Interviewer: The target is the plasmid maintenance system antidote protein: MSTSPTTTPDWERSRTSNREPDRSRGNEAERRPGEYLSTPGEILKEEFLEPLHISNYRLAKAIGVSETAVGEIVNGKRRISVAMAHRLGRALGTTPEFWMNLQRDWDVFTFDAATIGDITPLVNP

The starting nanobody, numbered sequentially along its chain, is: QLQLVESGGGLVQAGGSMRLSCAASRNVDENVAGWHRQAPGKQRELVAKIINQKIVYADSVKGRFTISRDNTKNTVYLQMNSLKVEDTAVYYCAANDYDSGRRYWGQGTQVTVSS

The predicted pose of the binder on its target:
């Protein structure tokens, strides 16, 4: 009778699959600048791969990485490393800095600073 | 924050032409810029995009629309010729901030093509 001992609830599965920002174009289209932040992977997918009709597989083959690595970056599950930024830059005609700036901006924006606790400034602002 | 302001939309008869402009409040990444549109009841779709030296158009607008930009004015343009009723939509520009790479969207400008 009991079938599955471990089922992911809809809210947990949705939260896990949406660990990265919402990819709904309708919601993004209604937002003002600064109200929505795309992951670096979303920028890779939406600004480069989709318009150029490049699949994750084709990109992975071109830059010498696994399709899984590309997929995880696109889905926001993996950071863009410095090495990856160089690979993407060569493949897509950007600087490596383009990708590193996106990753830095994302990391700073999404970090929960409350986890650090109180720190007494060494210099007055 | 980067702000994008679209202008140039309005009402036009089928077969007519219209030029949209998107002015940025500060420097944008010179390699990426694009125009999208959203018709009532439909999802937003890419219309035209500049990616480095490559320009990409949706099949439905090829030969009729031309994307360009003037980096001295931080402005991206969409020239729309031979307009059809099917081109009726809210048109949005997208661009990336030069320093952060963050993508921003404009508020949109309505284009209505009457028969």
């Amino acid at each position: 009778m009991s079938t599955s001992p471990t089922t992911t609830p809809d809210w947990e599965r949705s939260r896990t699959s949406n660990r990265e920002p919402d990819r709904s174009r309708g919601n993004e289209a209604e937002r003002r600048p600064g109200e929505y932040l795309s992951t670096p992977g979303e920028i890779l997918k939406e600004e480069f791969l989709e318009p150029l009709h490049i699949s994750n597989y084709r990109l992975a083959k071109a830059i010498g990485v696994s399709e899984t690595a590309v997929g995880e970056i696109v889905n926001g599950k993996r950071r863009i490393s410095v090495a990856m930024a160089h690979r993407l830059g060569r493949a897509l005609g950007t600087t490596p800095e383009f990708w590193m700036n996106l990753q830095r901006d994302w990391d700073v924006f999404t970090f929960d600073a409350a986890t650090i606790g109180d720190i007494t400034p060494l210099v007055n602002p | 924050q980067l702000q994008l302001v679209e202008s140039g939309g309005g009402l036009v008869q089928a077969g007519g032409s219209m030029r949209l402009s998107c002015a940025a409040s500060r420097n944008v990444d010179e390699n990426v810029a694009g125009w999208h549109r959203q018709a009532p009841g439909k999802q937003r779709e890419l219309v035209a995009k500049i990616i480095n030296q490559k320009i990409v158009y949706a099949d439905s607008v090829k030969g009729r629309f031309t994307i360009s930009r003037d980096n001295t004015k931080n402005t991206v343009y969409l020239q729309m010729n031979s307009l059809k009723v099917e081109d009726t939509a809210v048109y949005y520009c997208a661009a990336n901030d030069y320093d952060s790479g963050r993508r921003y969207w404009g508020q949109g400008t309505q284009v209505t093509v009457s028969s």

Designer: Every structure and binding effect here is a computational prediction, not a measurement.

Interviewer: In the binder's CDR3, N96 only grazes target I43, E47 and F98, and G101 grazes target L102. Is N96L/G101A harmful or helpful to the complex?

Designer: Helpful, by a large predicted margin, so it becomes the current lead. In a shifted pose, L96 packs against target I43, E47, F48 and F98, and A101 against target F98, N101 and L102. Binder Y98 also gains target T94 and F98. Added nonpolar surface probably suits this largely hydrophobic patch, though neither substitution can be credited alone.

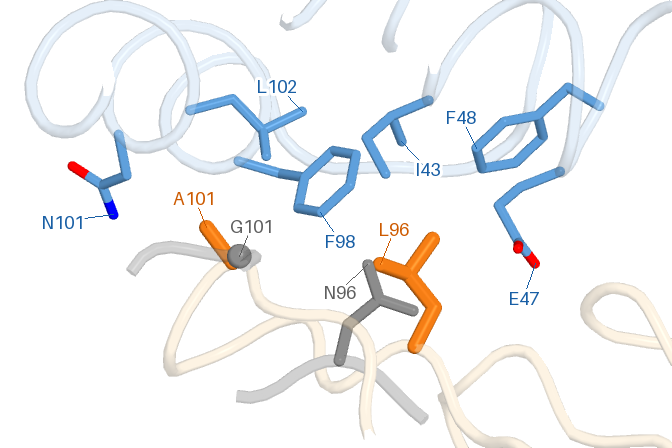
N96L/G101A with target I43, E47, F48, F98, N101 and L102, showing old side chains in gray, new ones in orange and target residues in blue. In every panel, a dashed line is a polar contact in that particular model; the text follows the consensus of the predictions, so the two can differ.

Interviewer: Binder V32, in CDR1, rests on target F48, and binder A101 on target F98, N101 and L102. How do you rate V32M/A101Y?

Designer: Most likely harmful, by prediction. M32 meets target F98 instead of F48, and Y101 adds a hydrogen bond to target N101, but binder L96 loses target E47 and F48. The larger pair may displace useful packing.

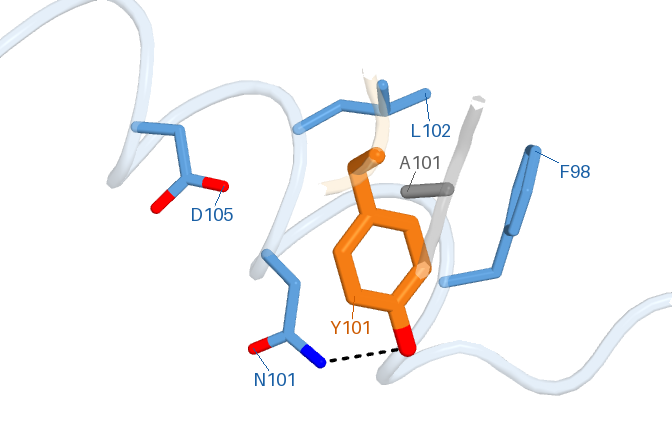
A101Y with target F98, N101, L102 and D105.

Interviewer: Binder I51, in CDR2, contacts target F48 and L52, while binder L96 contacts target I43, E47, F48 and F98. Is the effect of I51L/L96F on affinity positive, negative or null?

Designer: Strongly negative in the prediction. No reliable pose emerges, so there are no new contacts to read. The patch may not accommodate the altered shapes, but either substitution could be responsible.

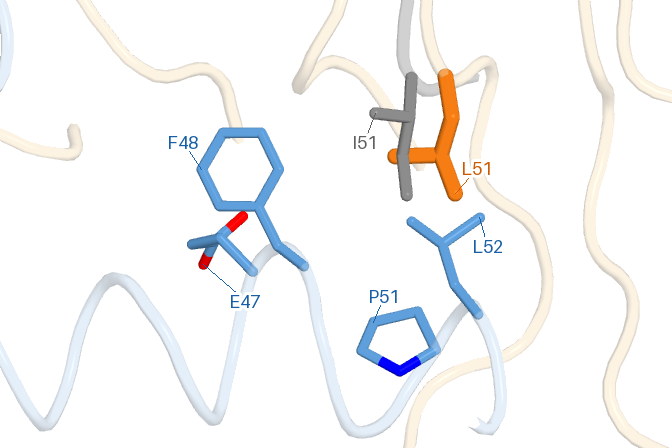
I51L laid onto the earlier pose, with target E47, F48, P51 and L52.

Interviewer: Binder K54, in CDR2, lies against target L52. Is the K54G variant a stronger binder?

Designer: No, it is predicted to be far weaker than the current lead, and its placement is uncertain. Glycine removes the hydrocarbon stretch that covers the leucine and may also loosen the loop.

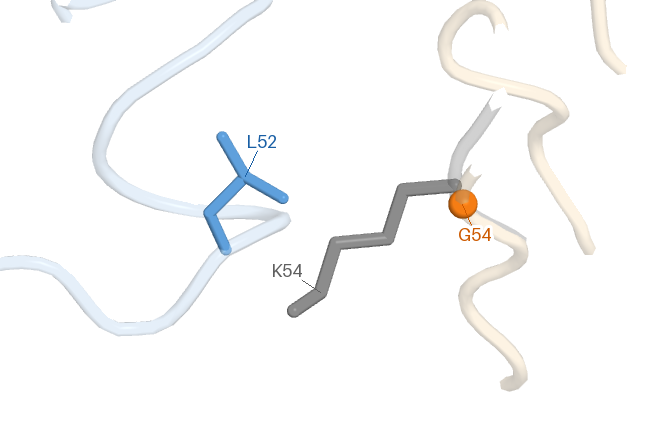
K54G laid onto the earlier pose, with target L52.

Interviewer: Binder V56, in CDR2, touches target P51, and binder Y98, in CDR3, touches target T94 and F98. Does V56A/Y98R help or harm the complex?

Designer: It is predicted to harm it greatly, leaving no dependable pose. Shrinking one nonpolar contact and replacing an aromatic ring with a charged group could each cost packing; their effects cannot be separated here.

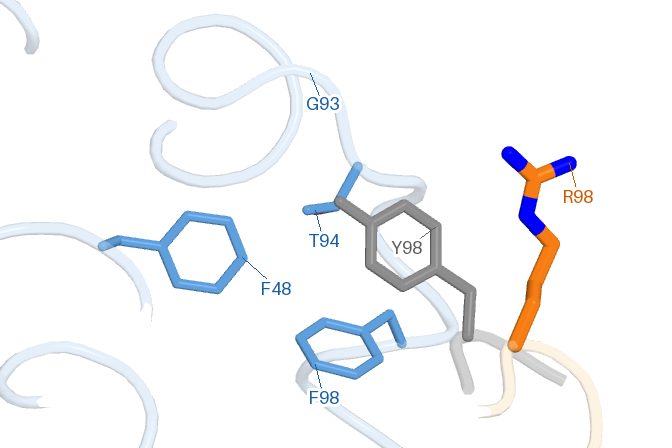
Y98R laid onto the earlier pose, with target F48, G93, T94 and F98.

Interviewer: Binder V28, in CDR1, has no consistent contact with the target. How does V28I rate?

Designer: Most likely neutral for predicted binding, so it is not carried forward. The pose shifts and binder Y98 gains target F48, but I28 still makes no lasting contact, which may be why its extra carbon matters little.

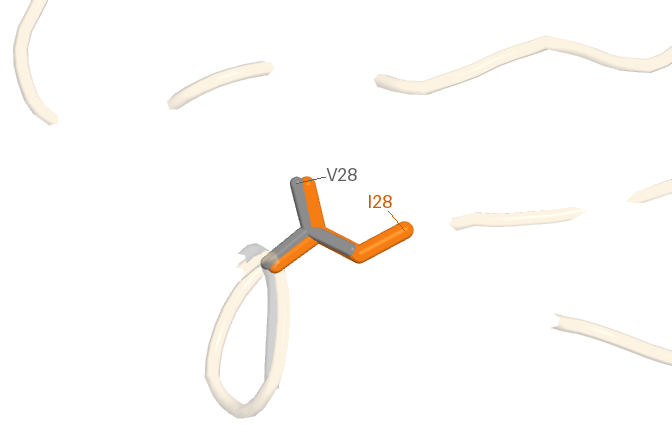
V28I with the old binder laid onto the new pose and no target residue close enough to draw.

Interviewer: Back to binder K54 and its contact with target L52. What does K54F do to affinity?

Designer: The computed effect is negative. F54 still lies against target L52 in a shifted pose, so the contacts do not explain the loss. Taken with glycine, this suggests that lysine's flexible length or charge offers something a ring cannot fully replace.

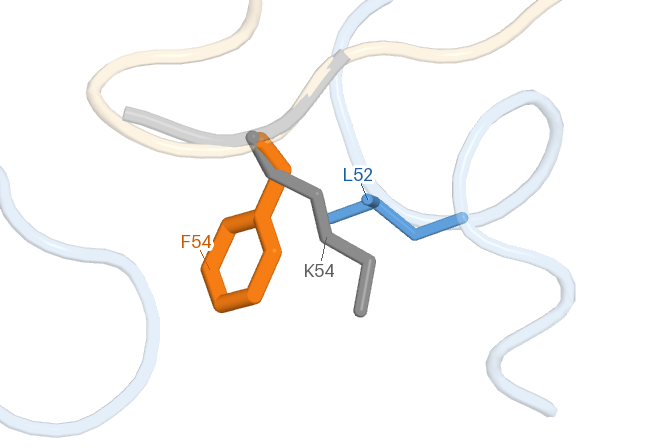
K54F with target L52, the old binder laid onto the new pose.

Interviewer: Binder S100, in CDR3, just brushes target D105. Does S100T bind more strongly?

Designer: No, it is expected to bind about as well, and the current lead stays. Despite a shift in pose, threonine also only brushes that aspartate, so its methyl group probably finds little to bury.

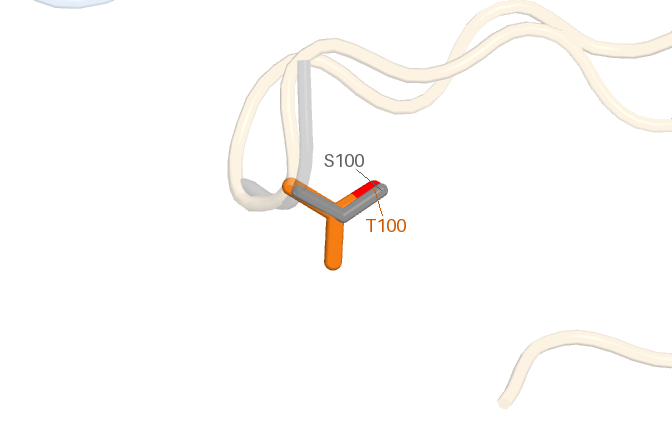
S100T with the old binder laid onto the new pose and no target residue near enough to show.

Interviewer: Binder Y98 sits against target T94 and F98. Is Y98L helpful or harmful?

Designer: Harmful, in the prediction. The pose shifts, L98 keeps both partners, and binder K49 gains packing with target E47, so the contacts give no clear cause. A flat ring may fit beside the target's phenylalanine better than a branched chain does.

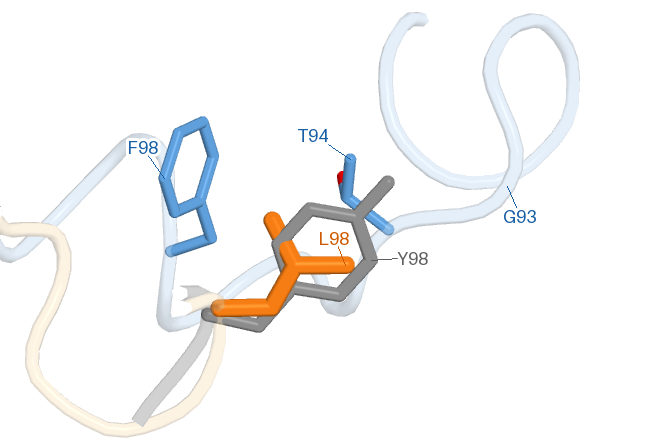
Y98L with target G93, T94 and F98, the old binder laid onto the new pose.

Interviewer: Binder V32 rests on target F48. How would you rate V32I?

Designer: Most likely very harmful to predicted binding. I32 still meets target F48, though the pose moves. That contact alone does not explain the loss, but a space sized for valine would fit both this result and the design containing M32.

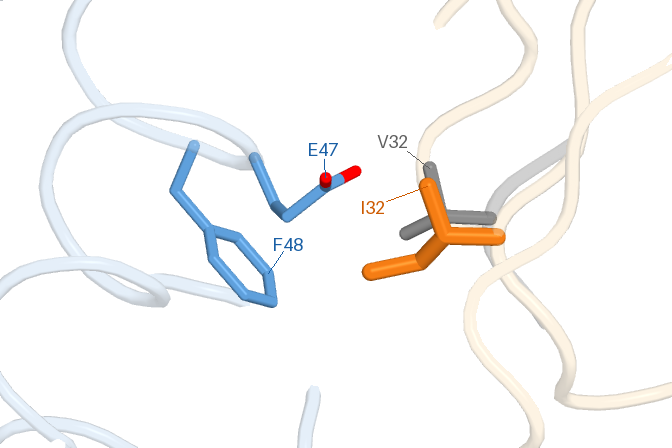
V32I with target E47 and F48.

Interviewer: Binder E30, in CDR1, makes no lasting target contact. Is the effect of E30P positive, negative or null?

Designer: Positive for predicted affinity, and this becomes the current lead. P30 has no regular partner either. As the pose shifts, binder Y98 gains target F48 and binder R103 gains target I43, while binder V32 and L96 lose those respective contacts. Proline may act indirectly, by stiffening the loop or removing a negative charge.

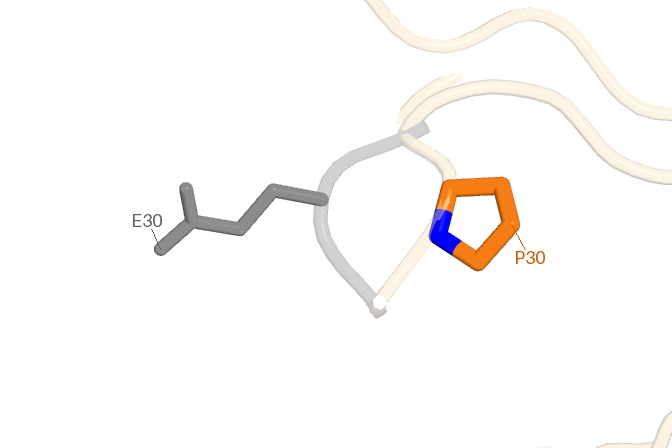
E30P with the old binder laid onto the new pose and no target residue close enough to draw.

Interviewer: Binder A101 contacts target F98, N101 and L102. Is A101K a stronger binder?

Designer: Yes, it is predicted to be stronger, and it takes over as the current lead. K101 packs against target F98 and L102, probably through its hydrocarbon stem. In the adjusted pose, binder V32 regains target F48, binder K49 packs against target E47, and the backbone of binder D99 hydrogen-bonds to target N101. Binder L96 and Y98 lose some packing, so the benefit may lie in the overall fit.

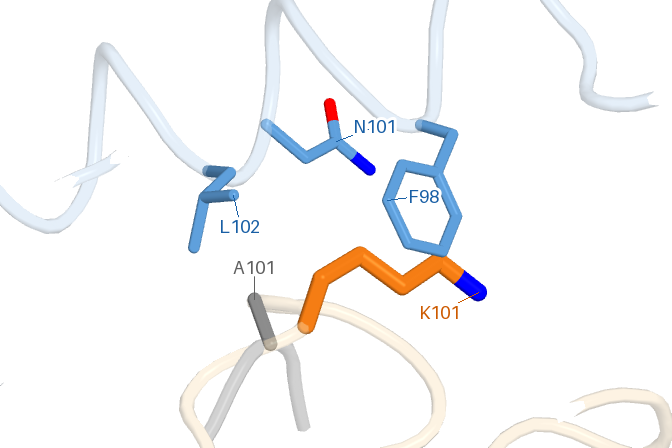
A101K with target F98, N101 and L102.

Interviewer: Binder N52, in CDR2, hydrogen-bonds to the backbone of target L92 and G93. Does N52I harm or help?

Designer: It does great harm in the prediction, and the binder cannot be placed with confidence. Isoleucine's side chain cannot form hydrogen bonds, so the substitution probably removes a polar anchor.

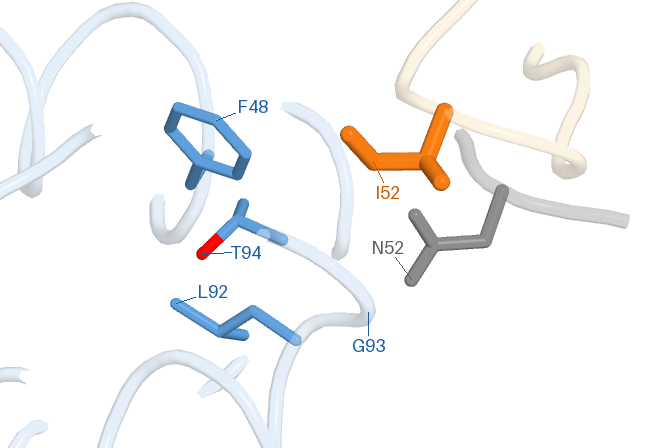
N52I with target F48, L92, G93 and T94.

Interviewer: Binder K49, in CDR2, packs against target E47 and P51 and forms a salt bridge with that glutamate. What is your rating of K49H?

Designer: Neutral, most likely, for computed binding, so lysine stays. In a shifted pose, H49 keeps both partners and hydrogen-bonds to the side chain and backbone of target E47. Binder N31 gains a hydrogen bond to the backbone of target G93, and binder V56 meets target P51. These may offset the lost salt bridge.

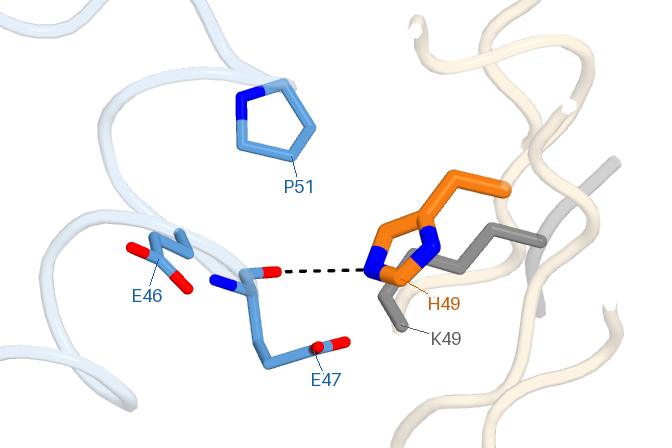
K49H with target E46, E47 and P51.

Interviewer: Binder K101 lies against target F98 and L102. Which way, if any, does K101P move affinity?

Designer: The predicted effect is strongly negative. P101 touches target F98, N101 and L102, but the binder adopts a different pose. Proline restricts the backbone and lacks an amide hydrogen, which may distort CDR3.

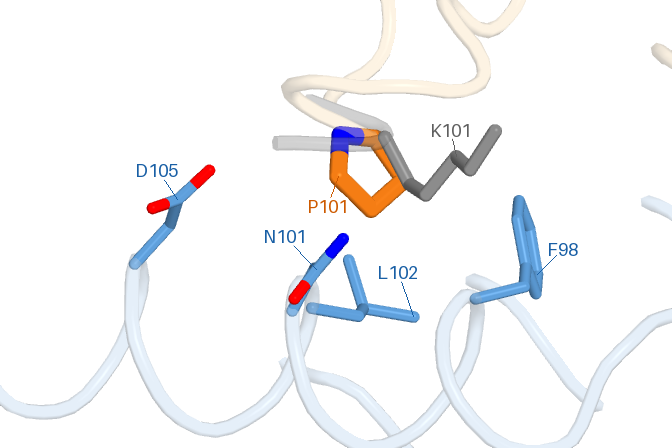
K101P with target F98, N101, L102 and D105.

Interviewer: Binder K49 has its salt bridge to target E47 and its packing against target E47 and P51. Is K49Y a stronger binder?

Designer: No, it is predicted to be much weaker, with no trustworthy pose. Since histidine is tolerated, losing the salt bridge seems an insufficient explanation; tyrosine's larger ring may not fit.

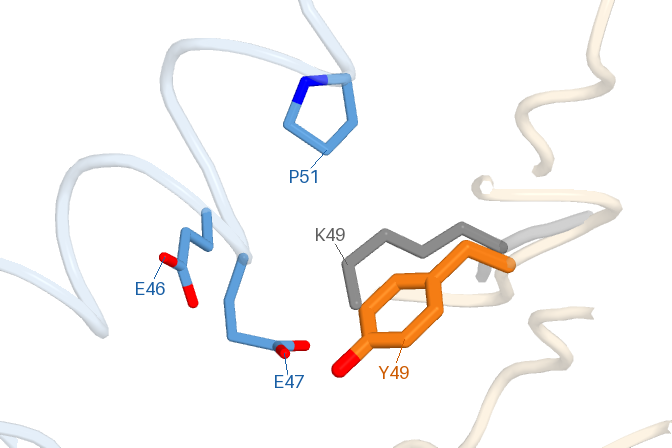
K49Y laid onto the earlier pose, with target E46, E47 and P51.

Interviewer: Which design ranks best overall?

Designer: The one carrying E30P/N96L/G101K relative to the start. It is predicted to bind far better, with a confidently modelled interface: QLQLVESGGGLVQAGGSMRLSCAASRNVDPNVAGWHRQAPGKQRELVAKIINQKIVYADSVKGRFTISRDNTKNTVYLQMNSLKVEDTAVYYCAALDYDSKRRYWGQGTQVTVSS

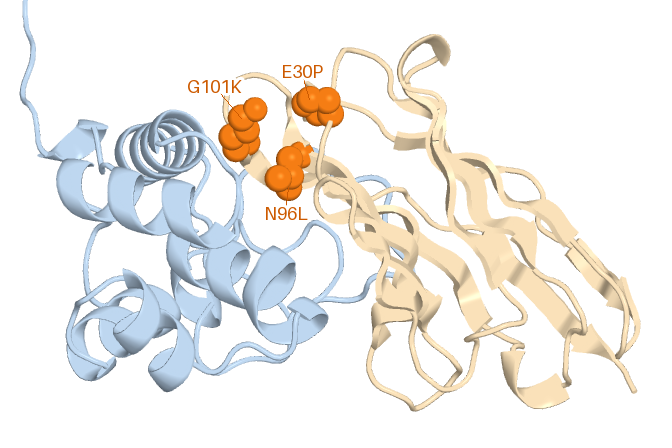
The whole final complex, with the target pale blue, the binder pale orange and the side chains changed by E30P/N96L/G101K as orange spheres.

Interviewer: What does this target want from a binder?

Designer: The predictions favor closely fitted cover for its hydrophobic helical surface. Binder V32 and I51 cover target F48, binder I51 and K54 cover target L52, and binder L96 and K101 cover target F98, with that lysine also reaching target L102. They also prefer tyrosine to leucine at binder position 98, and proline to glutamate at 30, outside the direct contacts.

Around that surface, they favor polar partners: binder N52 for the backbone of target L92 and G93, and lysine or histidine at binder position 49 for target E47. The modelled complex also has salt bridges from binder D99 to target R104, binder R102 to target D105, and binder R103 to target E46 and E47, though no substitution tests these.

On the binder, the predictions argue against extra bulk at 32, tyrosine at 49, isoleucine at 52, glycine or phenylalanine at 54, and proline at 101. Even beside a hydrophobic patch, a greasier side chain appears to help only when its shape fits.